# A nanobody against a bacterial HMA domain

The starting design was a 120-residue nanobody, modelled against a bacterial HMA domain-containing protein. It had no reliable docked position, so it was unclear how it sat on the target. Every structure here was computed, and every verdict on binding came from a prediction of the interface rather than a measurement.

Target sequence: MGETISFEVSGMTCQNCVRHVGTALRKIPGVRDVEVNLDQGTARVMLAEGKAGEATAGAMLAAIQDAGYEAKVL

Starting nanobody: QVQLQESGGGLVQAGGSLRLSCAASGSTSKIIYMGWYRQAPGKEREQVAGILSSGTTLYADSVKGRFTISRDNDTVYLQMNSLKPEDTAVYYCAAVEYSASPLHYYDAYWGQGTQVTVSS

Co-folded model of the target and the binder:
Amino acid sequence: MGETISFEVSGMTCQNCVRHVGTALRKIPGVRDVEVNLDQGTARVMLAEGKAGEATAGAMLAAIQDAGYEAKVL
Amino acid sequence: QVQLQESGGGLVQAGGSLRLSCAASGSTSKIIYMGWYRQAPGKEREQVAGILSSGTTLYADSVKGRFTISRDNDTVYLQMNSLKPEDTAVYYCAAVEYSASPLHYYDAYWGQGTQVTVSS
């Protein structure tokens, strides 16, 4: 049972943005699922196991930035 | 198990450069991310730069254009140019491993830190 970590994601304007963020995050090993909310500008990452510490969140921030968006941990 | 050793910190005048190194040793085959963080006195630790095993890089806005992260095998470097007194901090290297067996989990490892002091 893994923890959930949430991000505020800036710059998402359409469902393609949502798909790109979700795809980038799902490529990180250990991510079980991702919920991206366009209206709220958030991404919620559910881990397969373990906890999302500061360094683990950094990997996810890098993936979101690579997808073209800025983010911060909530 | 992963051990991280930072090096390259020191005292430098404003406008100068330093290059930090972080060598990962031990069982490093599962590292998926390495990053640099810094903590100034009285402030929260902040991410400075990161690099995924895919080669994707990330930078804090405050260092974009001045700092460059790079990776050579299990060693990550932070080239710091145009240093400012505001960059004065202890710089930490972090590494994240992911294991799918026997249980899925992340492990994070931290170095002991290296002091960077930028004098005006």
């Amino acid at each position: 049972m893994g923890e959930t970590i949430s991000f505020e994601v800036s710059g998402m304007t359409c469902q393609n943005c949502v798909r790109h963020v979700g795809t980038a995050l799902r490529k990180i090993p250990g991510v079980r699922d991702v919920e991206v909310n366009l209206d709220q500008g958030t991404a919620r990452v559910m881990l397969a196991e373990g906890k999302a510490g500061e360094a683990t969140a950094g990997a996810m921030l890098a993936a979101i930035q690579d997808a073209g968006y800025e983010a911060k941990v909530l | 198990q992963v051990q991280l050793q930072e090096s390259g910190g020191g005292l430098v005048q404003a406008g100068g450069s330093l290059r930090l190194s972080c060598a990962a040793s031990g069982s490093t085959s599962k590292i998926i991310y390495m990053g640099w963080y810094r903590q100034a006195p009285g402030k929260e630790r902040e991410q400075v730069a990161g690099i995924l095993s895919s080669g994707t890089t990330l930078y804090a806005d405050s260092v974009k254009g001045r700092f460059t992260i790079s990776r050579d095998n299990d060693t990550v470097y932070l080239q710091m140019n145009s240093l400012k007194p505001e960059d004065t901090a202890v710089y930490y290297c972090a590494a994240v491993e992911y294991s799918a067996s026997p249980l899925h989990y992340y492990d994070a490892y931290w170095g002991q830190g290296t002091q960077v002091t930028v004098s005006s």

Numbering runs sequentially along each chain, not by an antibody scheme. Each trial made replacements in the parent sequence, meaning the best binder up to that point.

## Trial 1: Tyr33→Asp

Applied to this binder, Tyr33→Asp was predicted to be detrimental to binding. It exchanged an aromatic ring in CDR1 for a short carboxylate. Neither version docked convincingly, so no contact could be blamed.

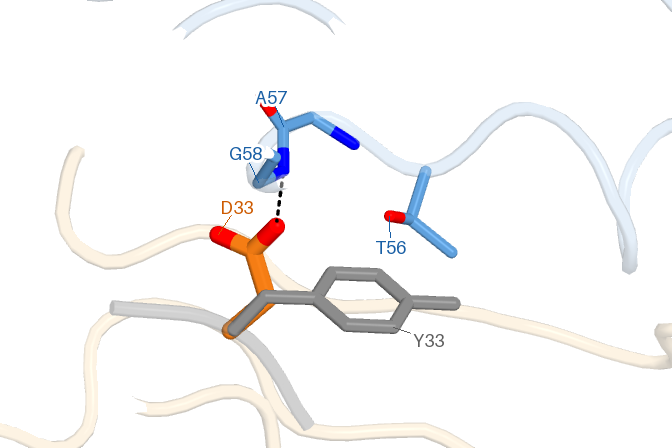
Tyr33→Asp near target Thr56, Ala57 and Gly58, with the old binder laid onto the new pose, the old side chain gray, the new one orange and target residues blue. The close-ups each come from a single predicted structure, whose polar contacts are dashed; the text counts only contacts that most of the models share.

## Trial 2: Thr56→Ser and Tyr98→Arg

The variant with binder Thr56→Ser and Tyr98→Arg was compared with the parent sequence, and its predicted binding was worse. CDR2 lost a methyl group and CDR3 traded a ring for a positive charge. The pose stayed uncertain, and the two effects could not be separated.

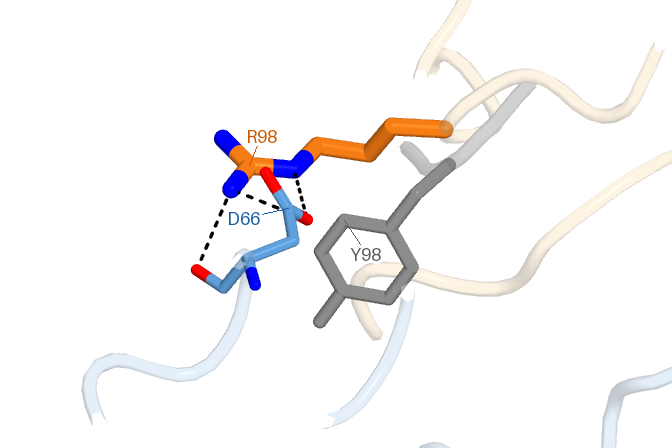
Tyr98→Arg near target Asp66, with the old binder laid onto the new pose.

## Trial 3: Ala108→Leu

With Ala108→Leu in CDR3, the binder was expected to be a looser partner for the target. The extra hydrophobic bulk produced no dependable pose, leaving the cause unknown.

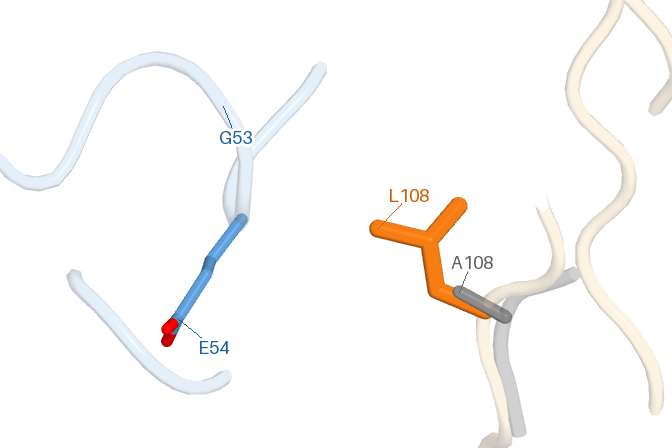
Ala108→Leu near target Gly53 and Glu54, with the old binder laid onto the new pose.

## Trial 4: Tyr33→Lys

Tyr33→Lys was predicted to harm binding. Again there were no trustworthy contacts to read, but both charges had now fared worse than tyrosine at this CDR1 position.

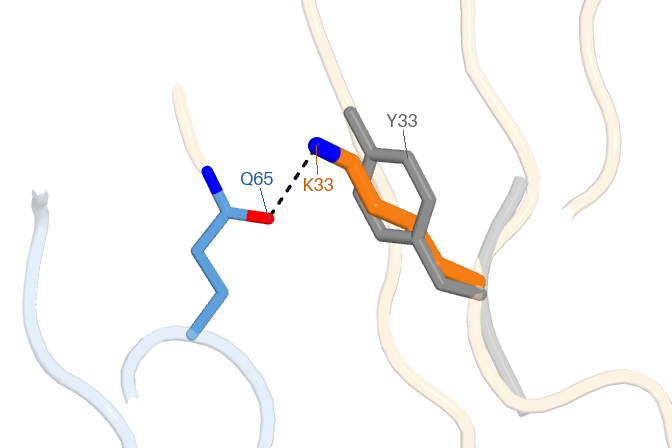
Tyr33→Lys near target Gln65, with the old binder laid onto the new pose.

## Trial 5: Val96→Leu

The Val96→Leu variant was judged worse in modelled binding. Leucine kept this CDR3 position hydrophobic while lengthening it and moving the branch outward. With the placement still unresolved, contacts offered no explanation.

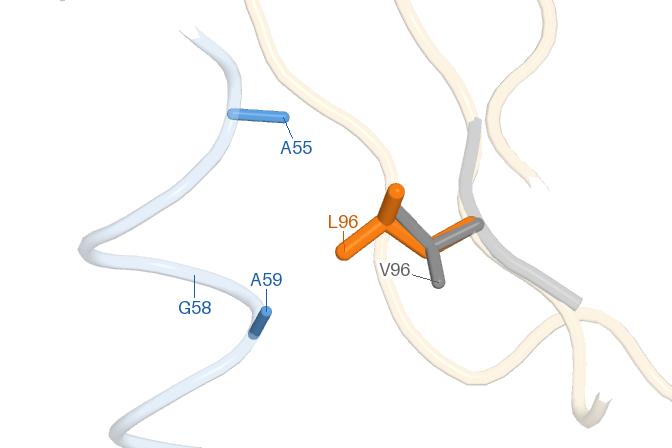
Val96→Leu near target Ala55, Gly58 and Ala59, with the old binder laid onto the new pose.

## Trial 6: Lys30→Ser

Lys30→Ser made the binder a tighter predicted partner and was carried forward. The nanobody now took up a definable pose, although Ser30 in CDR1 made no persistent contact with the target. Removing a long, charged side chain may have helped indirectly, through the loop's shape or electrostatics.

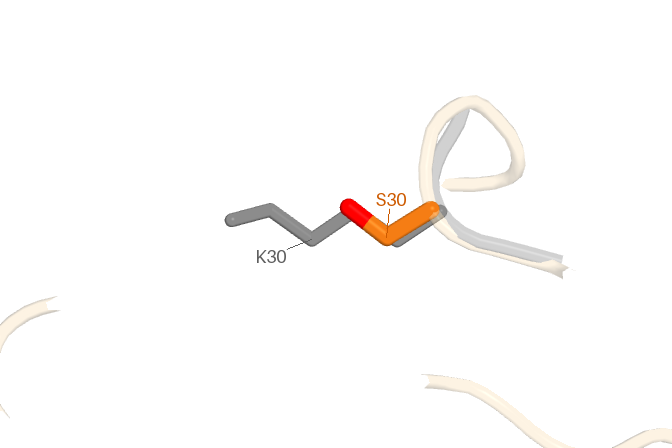
Lys30→Ser, with no target residue close enough to be drawn.

## Trial 7: Tyr59→Trp

Applied to the new parent sequence, Tyr59→Trp was predicted to weaken binding. The CDR2 tyrosine had only grazed target Gln65, yet with tryptophan the pose became unreliable. The larger ring may have fitted poorly at the rim of the interface.

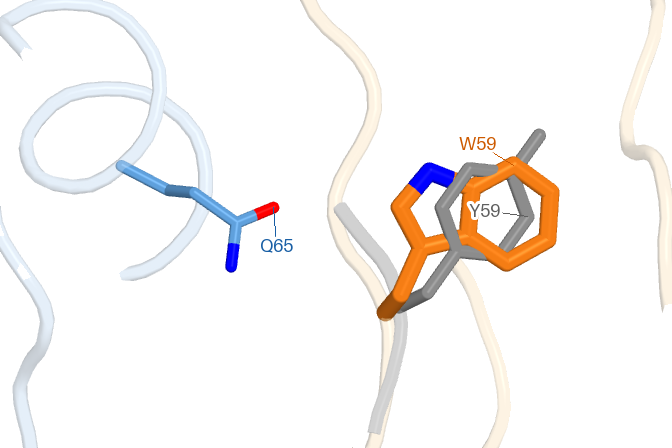
Tyr59→Trp near target Gln65, with the variant laid onto the earlier design's pose.

## Trial 8: Tyr33→Glu

The Tyr33→Glu variant came out far worse in computed binding. Tyr33 had lain against target Gly58 and Ala59, and without it the docking was no longer credible. Such small residues leave a flat patch of helix that a ring can cover, whereas a carboxylate would probably shed water there with little compensation.

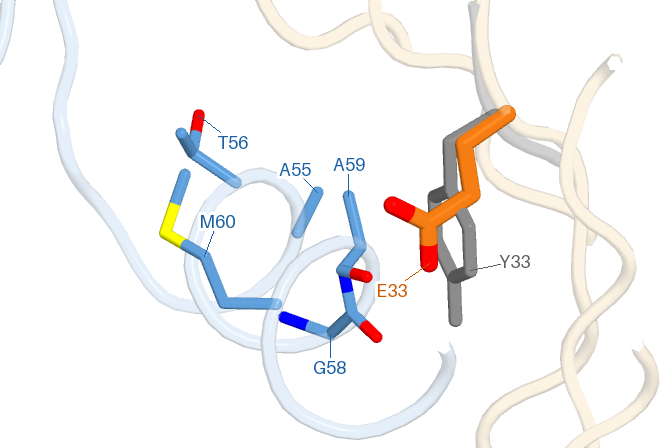
Tyr33→Glu near target Ala55, Gly58 and Ala59, with the variant laid onto the earlier design's pose.

## Trial 9: Thr57→Gly

With Thr57→Gly, the binder was predicted to be an essentially unchanged partner. The CDR2 threonine had brushed target Gln65, while glycine made no lasting contact, suggesting that this side chain contributed little. The parent sequence kept threonine.

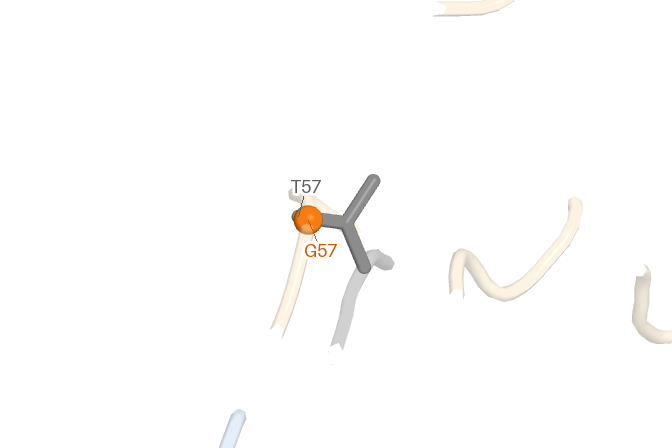
Thr57→Gly, with no target residue close enough to be drawn.

## Trial 10: Tyr106→Phe

Tyr106→Phe was predicted to be about neutral for binding and was not adopted. The CDR3 tyrosine had hydrogen-bonded to the backbone of target Pro29 and packed against Pro29, Gly30, Leu47 and Thr56. Phenylalanine lost the Pro29 interactions but kept the remaining packing, added target Ala48, and preserved main-chain hydrogen bonds with target Glu49 and Lys51. The hydroxyl therefore seemed dispensable.

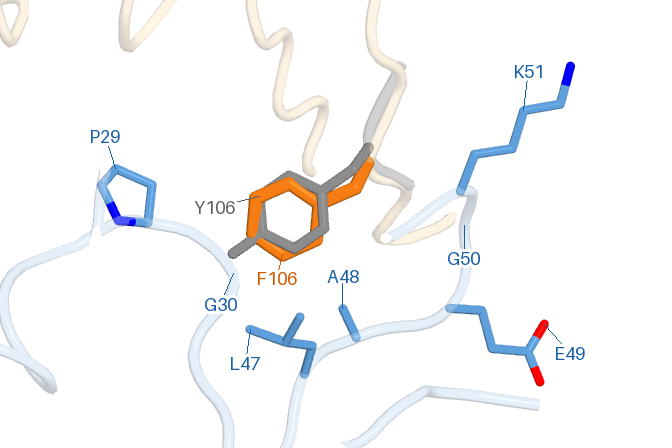
Tyr106→Phe near target Pro29, Gly30, Leu47, Ala48, Glu49 and Lys51.

## Trial 11: Tyr106→His

The Tyr106→His variant was judged better in predicted binding and became the parent sequence. Histidine held none of the tyrosine's contacts steadily, and the nanobody shifted on the target. Binder Tyr33 gained packing on target Ala62, while two framework residues engaged target Glu54: Tyr37 hydrogen-bonded to its backbone and Arg45 packed against it. In exchange, binder Leu52 left target Ala59 and Ala63, and binder Leu58 left target Gln65. The smaller, more polar ring apparently helped by allowing a different seating.

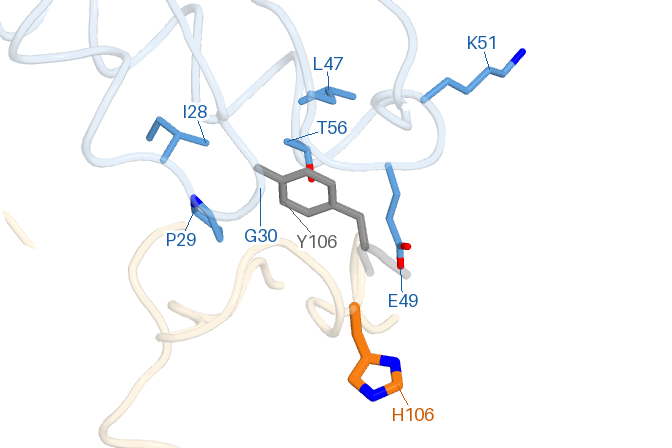
Tyr106→His near target Pro29, Gly30, Leu47, Lys51 and Thr56.

## Trial 12: Tyr33→His and Val96→Leu

With Tyr33→His and Val96→Leu together, the binder was expected to be a much looser partner. Tyr33 had covered target Gly58, Ala59 and Ala62, and Val96 had rested on target Pro29 and Ala55. The variant had no dependable pose. Either replacement could have spoiled the fit, and Val96→Leu alone had already fared poorly in an earlier background.

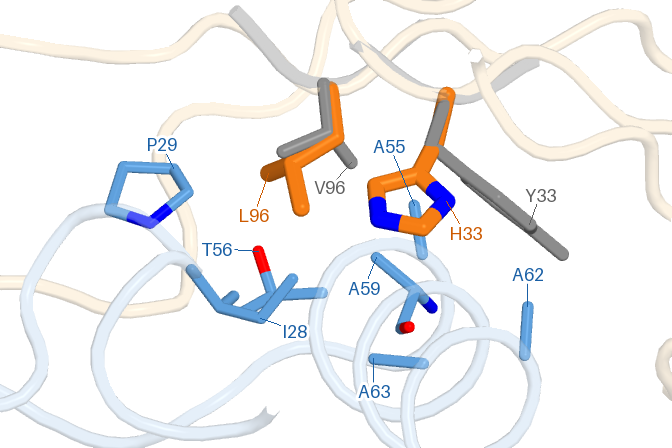
Tyr33→His and Val96→Leu near target Pro29, Ala55, Ala59 and Ala62, with the variant laid onto the earlier design's pose.

## Trial 13: Tyr33→Gly

Tyr33→Gly was predicted to be severely detrimental to binding. It removed the ring lying across target Gly58, Ala59 and Ala62, and the docking became uncertain. As no charge was introduced, losing the ring seemed costly in itself, though added loop flexibility may have contributed.

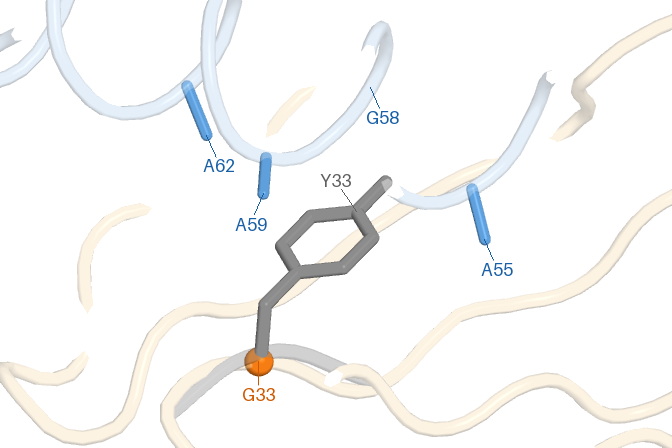
Tyr33→Gly near target Ala55, Gly58, Ala59 and Ala62, with the variant laid onto the earlier design's pose.

## Trial 14: Tyr33→Leu

The Tyr33→Leu variant was far worse than the parent sequence in modelled binding, and it too lacked a reliable pose. Hydrophobicity alone was evidently insufficient. A branched aliphatic group probably could not cover target Gly58, Ala59 and Ala62 as the broad, flat tyrosine had.

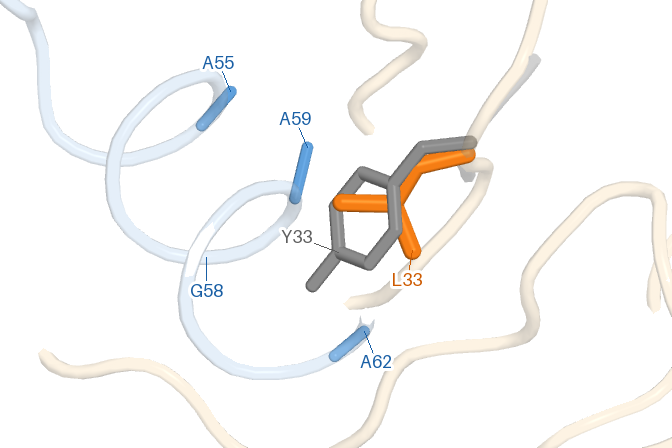
Tyr33→Leu near target Ala55, Gly58, Ala59 and Ala62, with the variant laid onto the earlier design's pose.

## Trial 15: Glu97→Ala and Ala108→Val

Glu97→Ala with Ala108→Val gave a tighter predicted partner, and both CDR3 replacements were kept. Glu97 had only skimmed target Pro29, and alanine made no steady contact. Val108 lightly touched target Ala55 and Thr56, where Ala108 had reached just Ala55.

Nearby, binder Tyr98 and His106 packed onto target Pro29 as Val96 left it, and His106 hydrogen-bonded to its backbone. The gain may have come from this resettling of the loop, but neither replacement could be credited alone.

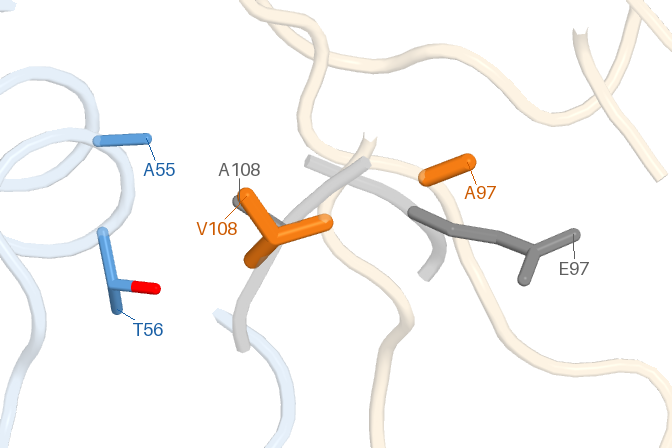
Ala108→Val and Glu97→Ala near target Ala55 and Thr56.

## Trial 16: Tyr105→Gly

Tyr105→Gly was predicted to benefit binding and was carried forward. The CDR3 tyrosine had packed on target Pro29, Gly30, Ala48 and Glu49, whereas glycine merely grazed the first two. However, binder His104 gained a backbone hydrogen bond to target Lys51, and Val96 reached target Ala59. His106 exchanged its packing on target Pro29 for packing on target Thr56. Less bulk and a freer backbone plausibly let the neighbours settle better.

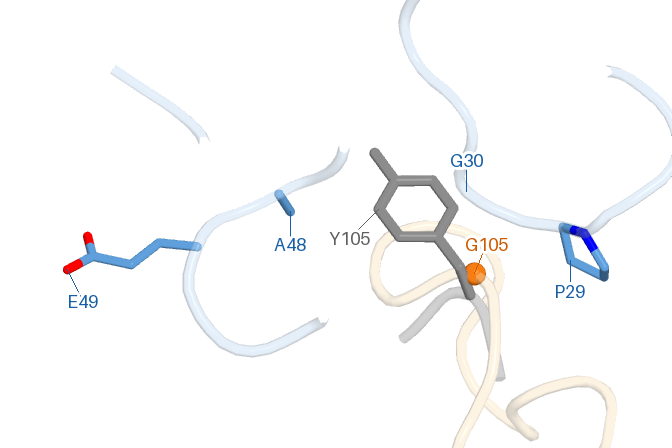
Tyr105→Gly near target Pro29, Gly30, Ala48 and Glu49.

## Trial 17: Leu58→Val and Val96→Thr

The variant with binder Leu58→Val and Val96→Thr was judged worse in computed binding. In CDR2, Leu58 had packed on target Leu61 and Ala62; the shorter valine met Ala62 and Gln65 instead. The more polar Thr96 kept target Ala55 but lost Ala59, and binder Thr57 lost its backbone hydrogen bond to target Gln65. Poorer nonpolar coverage of the helix was a plausible cause, though the blame could not be divided.

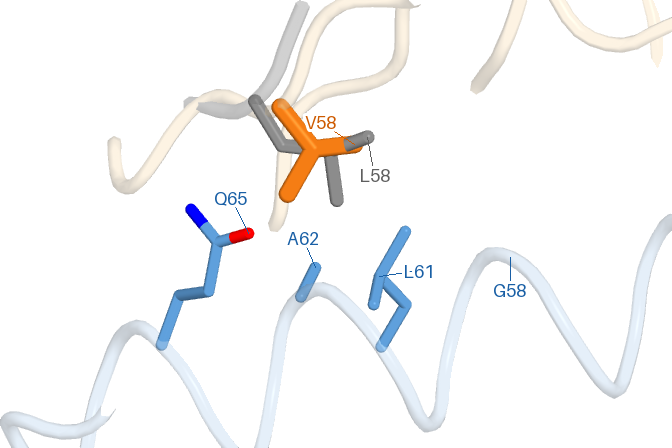
Binder Leu58→Val near target Gly58, Leu61, Ala62 and Gln65.

## Trial 18: Asp107→Trp and Val108→Ile

With Asp107→Trp and Val108→Ile in CDR3, the binder was expected to be a far looser partner. Asp107 had formed a salt bridge with target Lys51; tryptophan packed on target Pro29 and Gly30 instead. Ile108 kept valine's contact with target Ala55 and added Ala52, and binder Tyr37 also reached Ala55.

Meanwhile, binder His104 and His106 lost their backbone hydrogen bonds to target Lys51, and His106 lost its bond to the target Pro29 backbone. The pair's extra packing apparently could not repay the loss of this polar network.

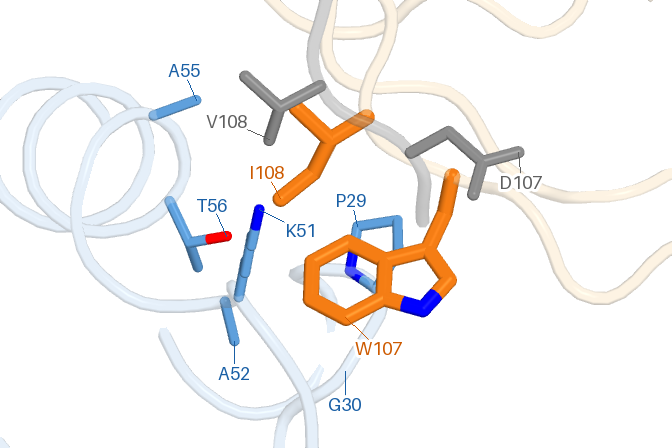
Asp107→Trp and Val108→Ile near target Pro29, Gly30, Lys51, Ala52 and Ala55.

## Trial 19: Tyr33→Arg and Gly105→Pro

Together, Tyr33→Arg and Gly105→Pro were predicted to be strongly detrimental to binding, and no convincing pose remained. Arginine put a charge in place of the ring on target Gly58, Ala59 and Ala62, while proline constrained CDR3 where glycine had lightly touched target Pro29 and Gly30. Earlier results made position 33 a likely cause, but proline was never tested alone.

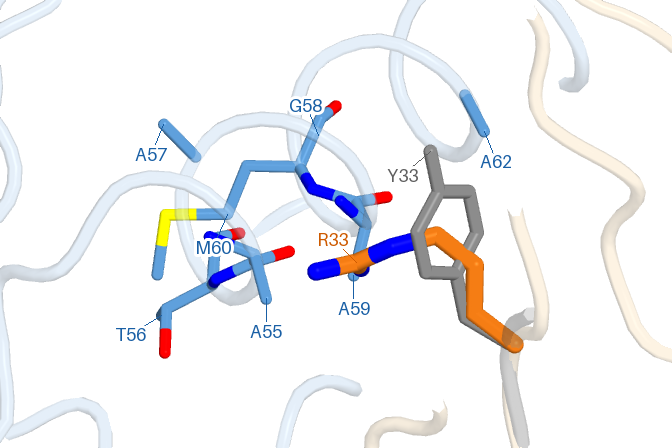
Tyr33→Arg near target Gly58, Ala59 and Ala62, with the variant laid onto the earlier design's pose.

## What the predictions favored

The best design came from trial 16 and carried Lys30→Ser, Glu97→Ala, Tyr105→Gly, Tyr106→His and Ala108→Val. Its predicted binding was far better than that of the starting design, and its interface was confidently modelled.

Final nanobody: QVQLQESGGGLVQAGGSLRLSCAASGSTSSIIYMGWYRQAPGKEREQVAGILSSGTTLYADSVKGRFTISRDNDTVYLQMNSLKPEDTAVYYCAAVAYSASPLHGHDVYWGQGTQVTVSS

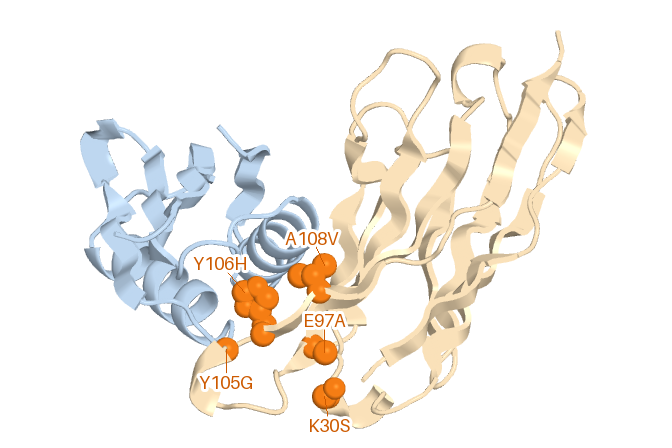
The final complex, with the target pale blue, the binder pale orange and side chains that differ from the start as orange spheres.

The predictions favored nonpolar cover for the target's helical surface from Ala55 to Ala62. Binder Tyr33 lay over target Gly58, Ala59 and Ala62, and every variant that replaced it fared worse, although phenylalanine and tryptophan were not tried. Around it, binder Val96 and Val108 met target Ala55, binder Leu52 met Ala62, and binder Leu58 met Leu61 and Ala62.

Polar groups held the edges in the model. Binder Tyr37 hydrogen-bonded to the backbone of target Glu54, Arg45 formed a salt bridge with that glutamate, and Trp110 packed against it. At the other end, binder Ser54 and Thr56 hydrogen-bonded to target Asp66, and the binder Thr57 backbone to Gln65. In the target's loops, Lys51 paired with binder Asp107 and the backbones of His104 and His106. Binder Ile32 and Tyr98 packed on target Pro29, and binder His106 hydrogen-bonded to that proline's backbone and to target Thr56.

Overall, the predictions favored a binder with tyrosine at 33, valine at 96, leucine at 58, histidine at 106, an acid at 107 and small residues at 30 and 105. They argued against charged, tiny or aliphatic side chains at 33, and against added CDR3 bulk that sacrifices the polar contacts around target Lys51.